How does a small helical protein grip a surface that mixes oily side chains with acidic ones? It must cover the hydrophobic groups without burying charges that have no partner. That is the problem posed by this site on an FBD domain-containing protein from Paniceae grasses, where strands and loops supply most of the surface.

Target sequence: MLRAAVDRGAGRCEAFSGPCDQELLLYLIERANSLKNLHLLCLDVPNEVLKVAVKKYPHLEDLELKYVSSPSDNMLISVCQACPRLKKLKLTFSPCFDEGYGDDEQLVLDIIEQGIPMMSELLSLQLFQCDLTTEGLASILDNCPLLESLHITGSFKYYEMDDELQAKCTRVKNLTIPKYSIHG

Starting binder, a 71-residue minibinder: SERRRRHRRTLKLLKFILKQYKNFKKTNSGDEVEEEVAEFRAAVDFVYGKLEADGMTDDERAALEAMLAAV

Folding the sequences together gives this model.
Amino acid sequence: MLRAAVDRGAGRCEAFSGPCDQELLLYLIERANSLKNLHLLCLDVPNEVLKVAVKKYPHLEDLELKYVSSPSDNMLISVCQACPRLKKLKLTFSPCFDEGYGDDEQLVLDIIEQGIPMMSELLSLQLFQCDLTTEGLASILDNCPLLESLHITGSFKYYEMDDELQAKCTRVKNLTIPKYSIHG
Amino acid sequence: SERRRRHRRTLKLLKFILKQYKNFKKTNSGDEVEEEVAEFRAAVDFVYGKLEADGMTDDERAALEAMLAAV
């Protein structure tokens, strides 16, 4: 039933990359529990299932989750709590397609406001379709001491970039943050 | 009908992925990165396969094939 790639990697695999739905992800976490690299195209996977899955891989060094339903209820925080050894993290969001959420083509964005844990080994953080606040940016910079690359798309909410925060930003070699939205 | 709700979500997801691919091609006109194209293809193939397993109407298939041709 499940993909032969999962079966080939079971028990000894350090890397998995590919599309997954909830069923395949649940199979993967039972078979491959030593992963260091995980790159998932999350195709109709509930966020709660994703949060459980990442807890099974505390030794991840490289994580990419694409098509995470937004709003995600702090998927960034959940991932950071579950995977403290990450060196690279990339999250790409998609709209929530359940009934009761807004128009199909509108993306309700997570807002990165505060509170990630210490990520002592994180070198690269990429967040696509996330809004950012001054507090969120400060938290990332304060809790990612080795960060070399930060790339966030979305909007910069409640912009208050002071000299201290701007100085913290100069530490990051490759910084791309959203253009600030004056009233947005 | 959970099956019908899942089918509708899957259709919406596919439409979203195709829109993202179309926008990617606009932004990277003439310089598509092979790896990104392969990711879009894999996502589309996976989702389309789920829709086929659910059973598509002729109208749904025609609409999706038209969207695919437009990318």

All structures and effects here are computational predictions, and none has been confirmed by experiment. Each mutant is made from, and compared with, the best design so far. Target residues are labelled as such, and all others are the binder's.

## Mutant 1

A43, in the binder's second helix, only grazes target L41 and L43. What does A43F do?

Result: It is predicted to boost binding and is kept. The ring packs against target P19, L41, C42, L43 and Y67, probably filling hydrophobic space that alanine leaves empty.

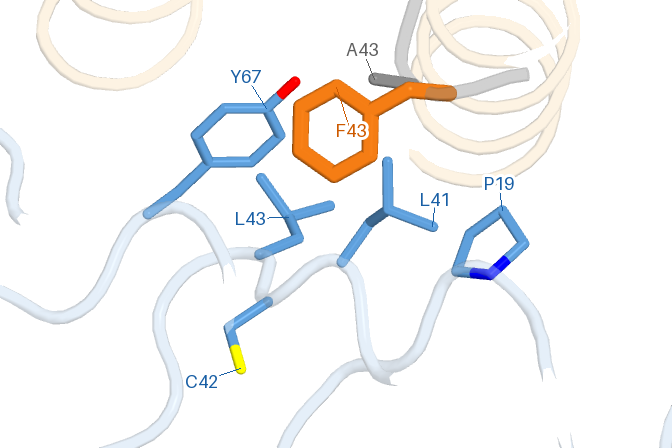
A43F beside target P19, L41, C42, L43 and Y67, with the old side chain gray, the new one orange and target residues blue. These views use one predicted model apiece and draw its polar contacts as dashes; some don't hold up in repeat predictions, and the text doesn't count them.

## Mutant 2

K50, in the second helix, forms salt bridges with target D21 and E23. How does K50M fare?

Result: It ranks worse, so K50 stays. Methionine reaches target L43, but that contact apparently cannot replace charge pairing at this acidic edge.

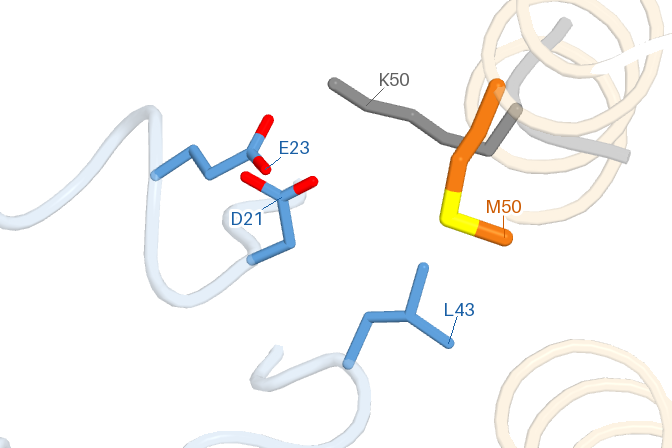
K50M with target D21, E23 and L43.

## Mutant 3

F46, also in the second helix, lies against target L2, P19, C20, D21 and L43. What follows from F46H?

Result: The substitution is computed to be unfavorable and is dropped. Histidine retains only target P19, suggesting that a smaller, polar ring covers this largely hydrophobic patch poorly.

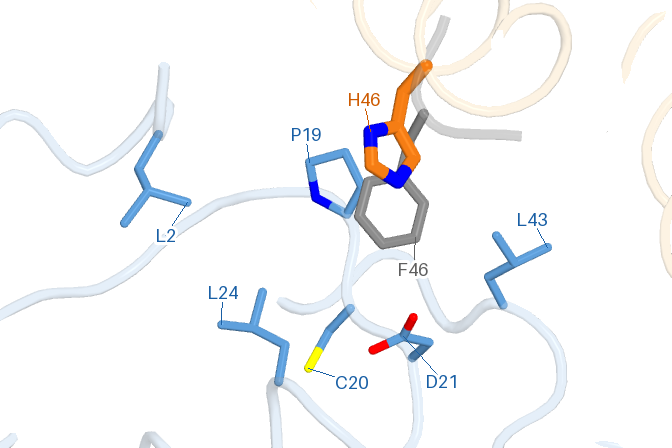
F46H with target L2, P19, C20, D21, L24 and L43.

## Mutant 4

F16, in the first helix, rests on target S94, P95 and F97, while E36, in the second, pairs with target K66. What is the effect of F16W+E36F?

Result: The pair ranks better, and both are carried forward. W16 keeps the old contacts and adds target Y67 and Q129, whereas F36 has no lasting target contact. The broader indole ring is a plausible cause, though neither substitution is tested alone.

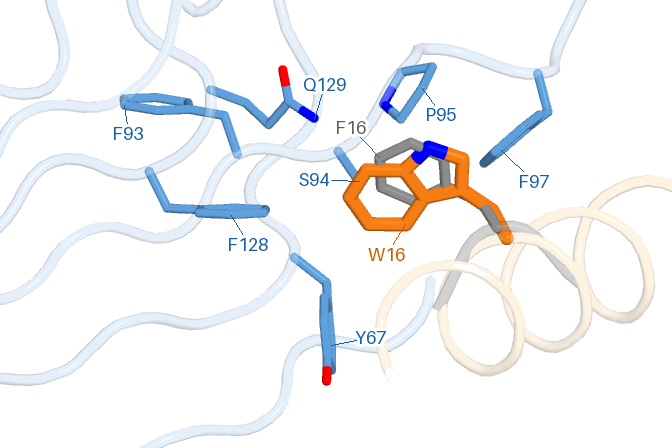
F16W with target Y67, S94, P95, F97 and Q129.

## Mutant 5

In the first helix, R8 has no persistent partner, and L13 packs against target Y67 and F97. How does R8D+L13I compare?

Result: It is predicted to diminish binding and is set aside. I13 touches target L43, D44 and F97 but loses Y67, and D8 stays unpaired. Either isoleucine's branching or added negative charge near an acidic loop could be responsible.

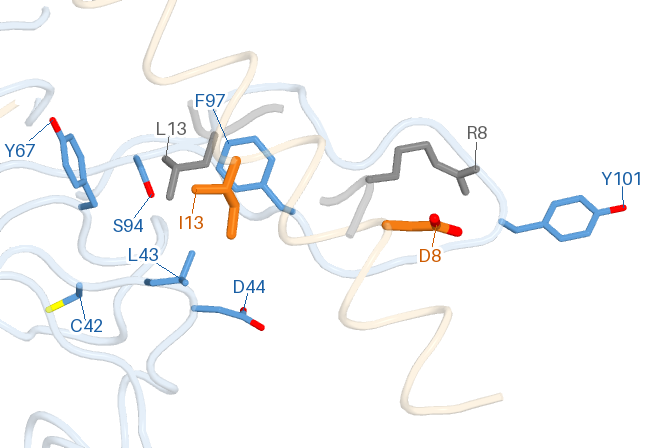
L13I+R8D with target L43, D44, Y67 and F97.

## Mutant 6

R5, in the first helix, lacks a stable contact, and L13 sits on target Y67 and F97. What happens with R5H+L13M?

Result: The ranking is essentially unchanged, and neither is adopted. H5 hydrogen-bonds to target E99, and M13 adds target L43 to leucine's contacts. Extra contacts need not bring a net gain.

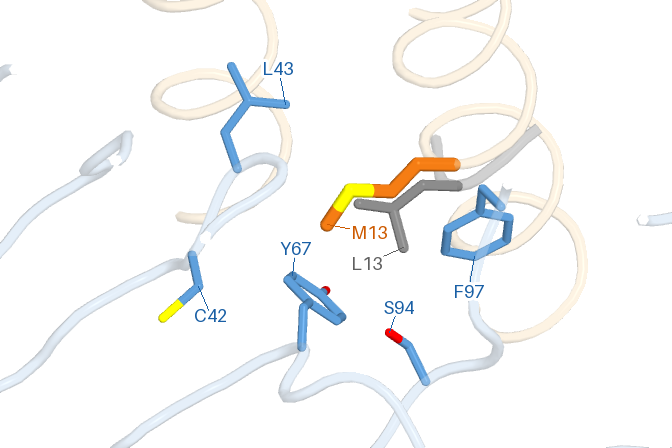
L13M with target L43, Y67 and F97.

## Mutant 7

Q20, in the first helix, brushes target F128 and Q129, while F46 covers target P19, C20, D21, L24 and L43. Where does Q20E+F46H rank?

Result: It ranks worse and is not kept. E20 still skims target Q129. H46 hydrogen-bonds to target D21 but packs only against P19, so lost hydrophobic coverage is the likely cost, as in mutant 3.

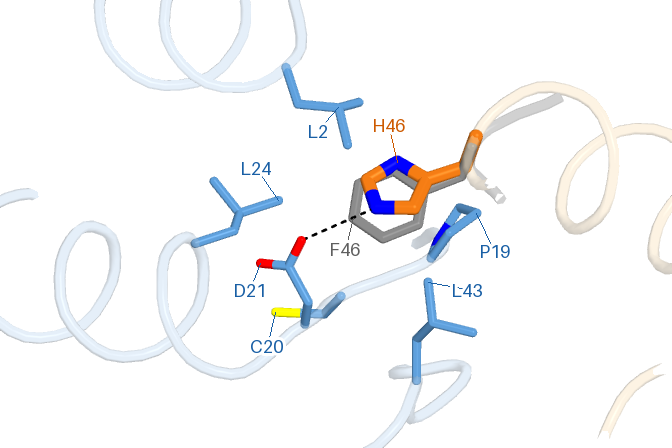
F46H with target P19, C20, D21, L24 and L43.

## Mutant 8

Q20 makes only glancing contact with target F128 and Q129. What does Q20E do alone?

Result: It is computed to be about neutral, so Q20 stays. E20 gains a hydrogen bond to target Q129, perhaps too exposed to matter. This points to F46H as the cause of the previous decline.

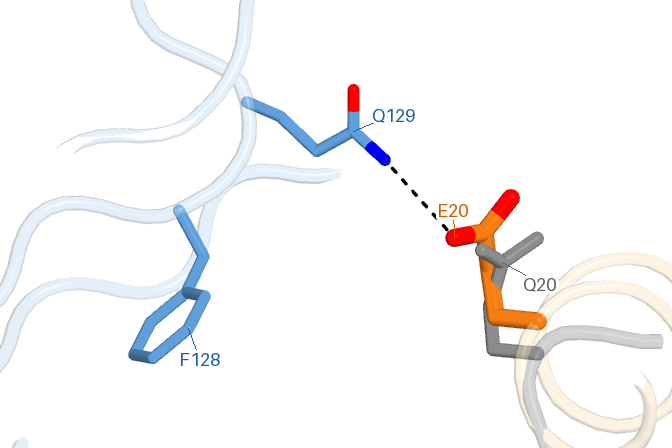
Q20E with target F128 and Q129.

## Mutant 9

R6, in the first helix, is at the fringe of target D44, and F46 spans target P19, C20, D21, L24 and L43. How does R6L+F46M fare?

Result: The pair is computed to be unfavorable and is dropped. L6 remains marginal. M46 touches target L2, P19, C20 and L43 but loses D21 and L24, and K50 loses its bridge to target E23. A flexible chain may fit less well than a flat ring, although R6L could contribute.

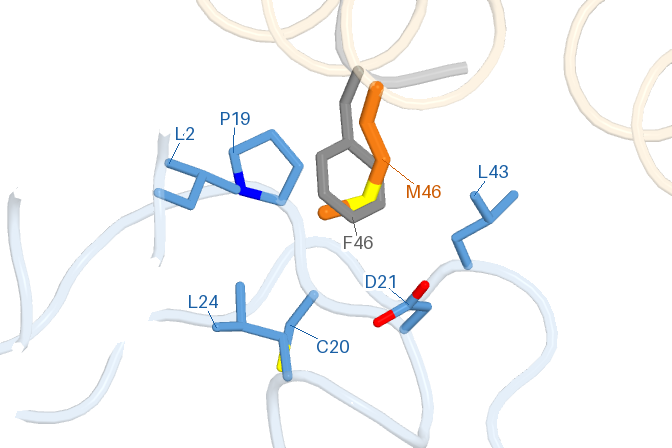
F46M with target L2, P19, C20, D21, L24 and L43.

## Mutant 10

R9, in the first helix, forms salt bridges with target D44 and D98 and packs against F97 and D98 there. What is the effect of R9M?

Result: Predicted binding holds about level, and R9 is retained. Methionine keeps only target F97. The bridges come and go between models, so they may contribute little.

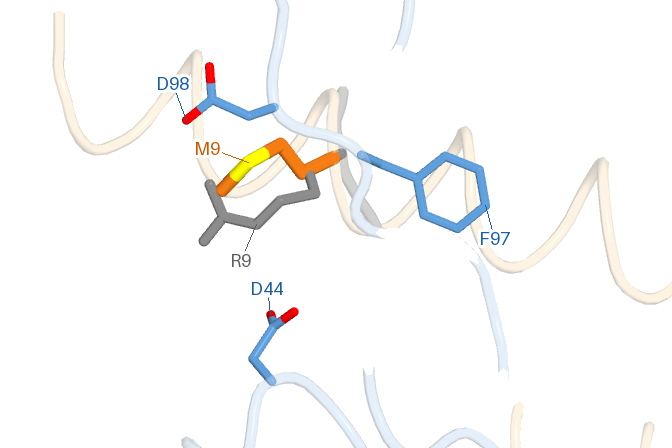
R9M with target D44, F97 and D98.

## Mutant 11

L13 contacts target Y67 and F97, while V33, in the second helix, has no regular target partner. What follows from L13M+V33A?

Result: This mutant ranks worse and is discarded. M13 again touches target L43, Y67 and F97, and A33 stays off the interface. The contacts do not explain the decline.

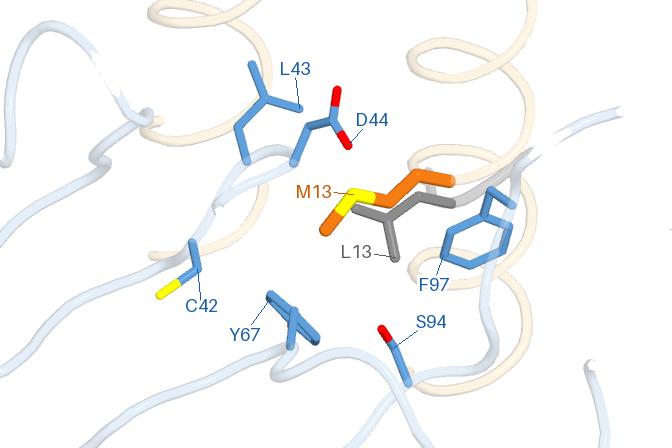
L13M with target L43, Y67 and F97.

## Mutant 12

R9 pairs with target D44 and D98 and, like L13, leans on target F97; L13 also meets target Y67. What does R9W+L13Y do?

Result: It is predicted to diminish binding sharply and is rejected. W9 lies along target F97, D98 and E99 without salt bridges. Y13 keeps target F97 but trades packing on Y67 for a hydrogen bond to its backbone. Two bulky rings may crowd this region, but their effects cannot be separated.

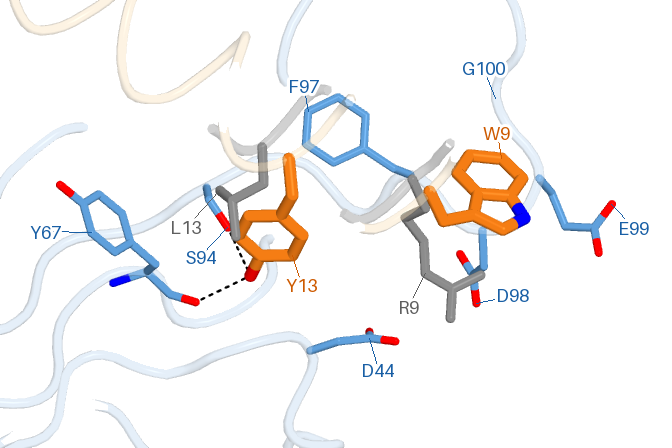
L13Y+R9W with target D44, Y67, F97, D98 and E99.

## Mutant 13

R6 hardly reaches target D44, and F43 packs against target P19, L41, C42, L43 and Y67. How does R6H+F43I compare?

Result: The pair is computed to be favorable and becomes the best design so far. H6 packs against target D44 and hydrogen-bonds to it. I43 keeps target P19, L41 and L43, while A42 gains target P19 and L13 gains target L43. The new polar contact, a closer fit around isoleucine, or both may be responsible.

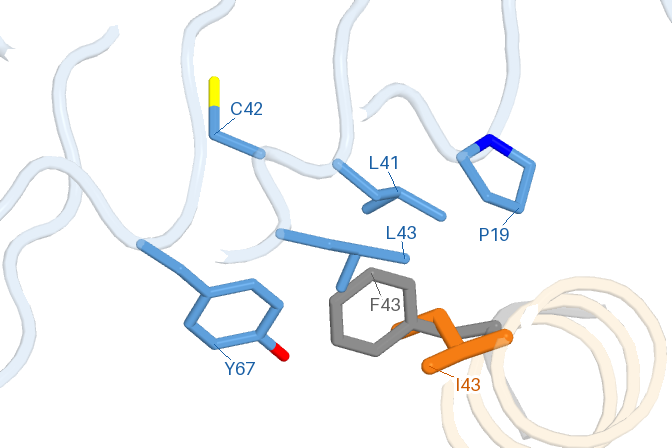
F43I with target P19, L41, C42, L43 and Y67.

## Mutant 14

E39, in the second helix, touches target L41 and forms a salt bridge with target K66. What happens with E39F?

Result: It ranks worse, so E39 stays. The ring packs against both residues but cannot pair with lysine's charge, and A42 and I43 lose target P19. Both losses plausibly matter.

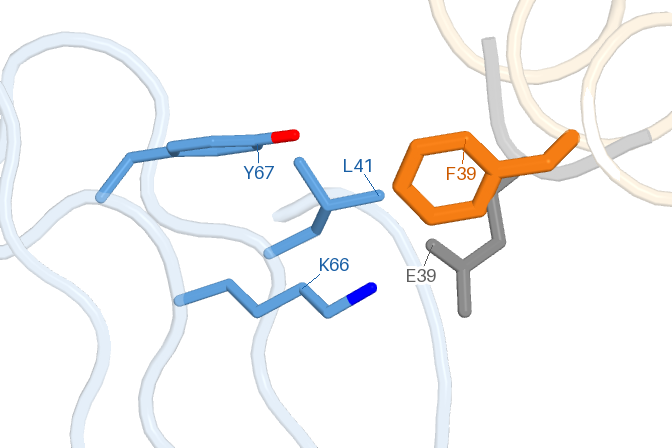
E39F with target L41, K66 and Y67.

## Mutant 15

K12, in the first helix, rests on target F97 and hydrogen-bonds to the backbone of target D98. Where does K12N rank?

Result: It ranks about the same and is not adopted. Asparagine keeps target F97 but loses the hydrogen bond, which therefore seems dispensable.

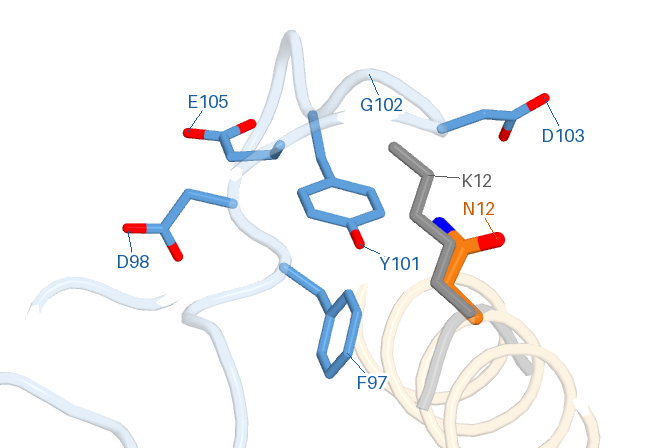
K12N with target F97 and D98.

## Mutant 16

W16 covers target Y67, S94, P95 and F97, and F46 covers target L2, P19, C20, D21, L24 and L43. What is the effect of W16Y+F46L?

Result: The pair is predicted to diminish binding and is dropped. Y16 hydrogen-bonds to target Q129 but loses Y67, while L46 keeps only target P19 and L43. Reduced coverage at either position could account for this.

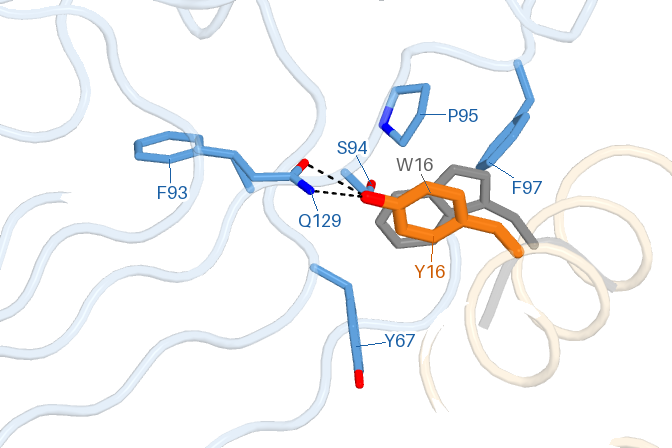
W16Y with target Y67, S94, P95, F97 and Q129.

## What the target wants

The best design overall is mutant 13, which differs from the start by R6H+F16W+E36F+A43I. It ranks far better than the start, and its interface is predicted with confidence.

Final sequence: SERRRHHRRTLKLLKWILKQYKNFKKTNSGDEVEEFVAEFRAIVDFVYGKLEADGMTDDERAALEAMLAAV

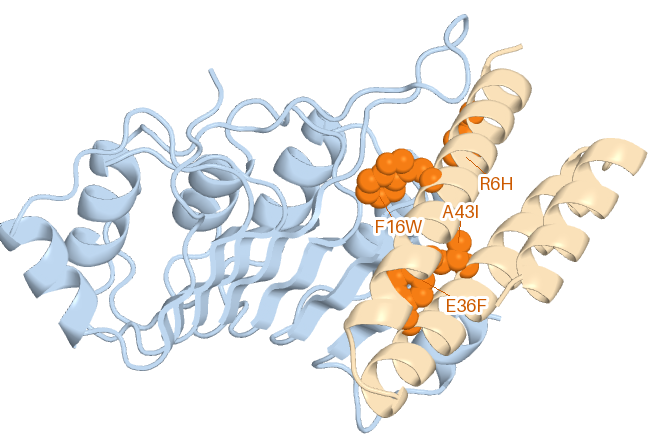
The final complex, with the target pale blue, the binder pale orange and side chains that differ from the start as orange spheres.

The predictions favor two hydrophobic patches with polar partners at their edges. On the second helix, they favor phenylalanine at 46 and a substantial nonpolar side chain, isoleucine or phenylalanine, at 43, together covering target P19, L41 and L43. On the first helix, they favor W16 and L13 against target Y67 and F97, although neither is tested in isolation.

At the edges, the predictions favor keeping E39 opposite target K66 and K50 opposite target D21 and E23, with H6 a possible asset at target D44. Positions 9, 12 and 20 tolerate the single substitutions tried. The changes to avoid, by these predictions, are hydrophobic replacements at 39 or 50, smaller or more polar side chains at 46, and bulky aromatics at 9 and 13 together.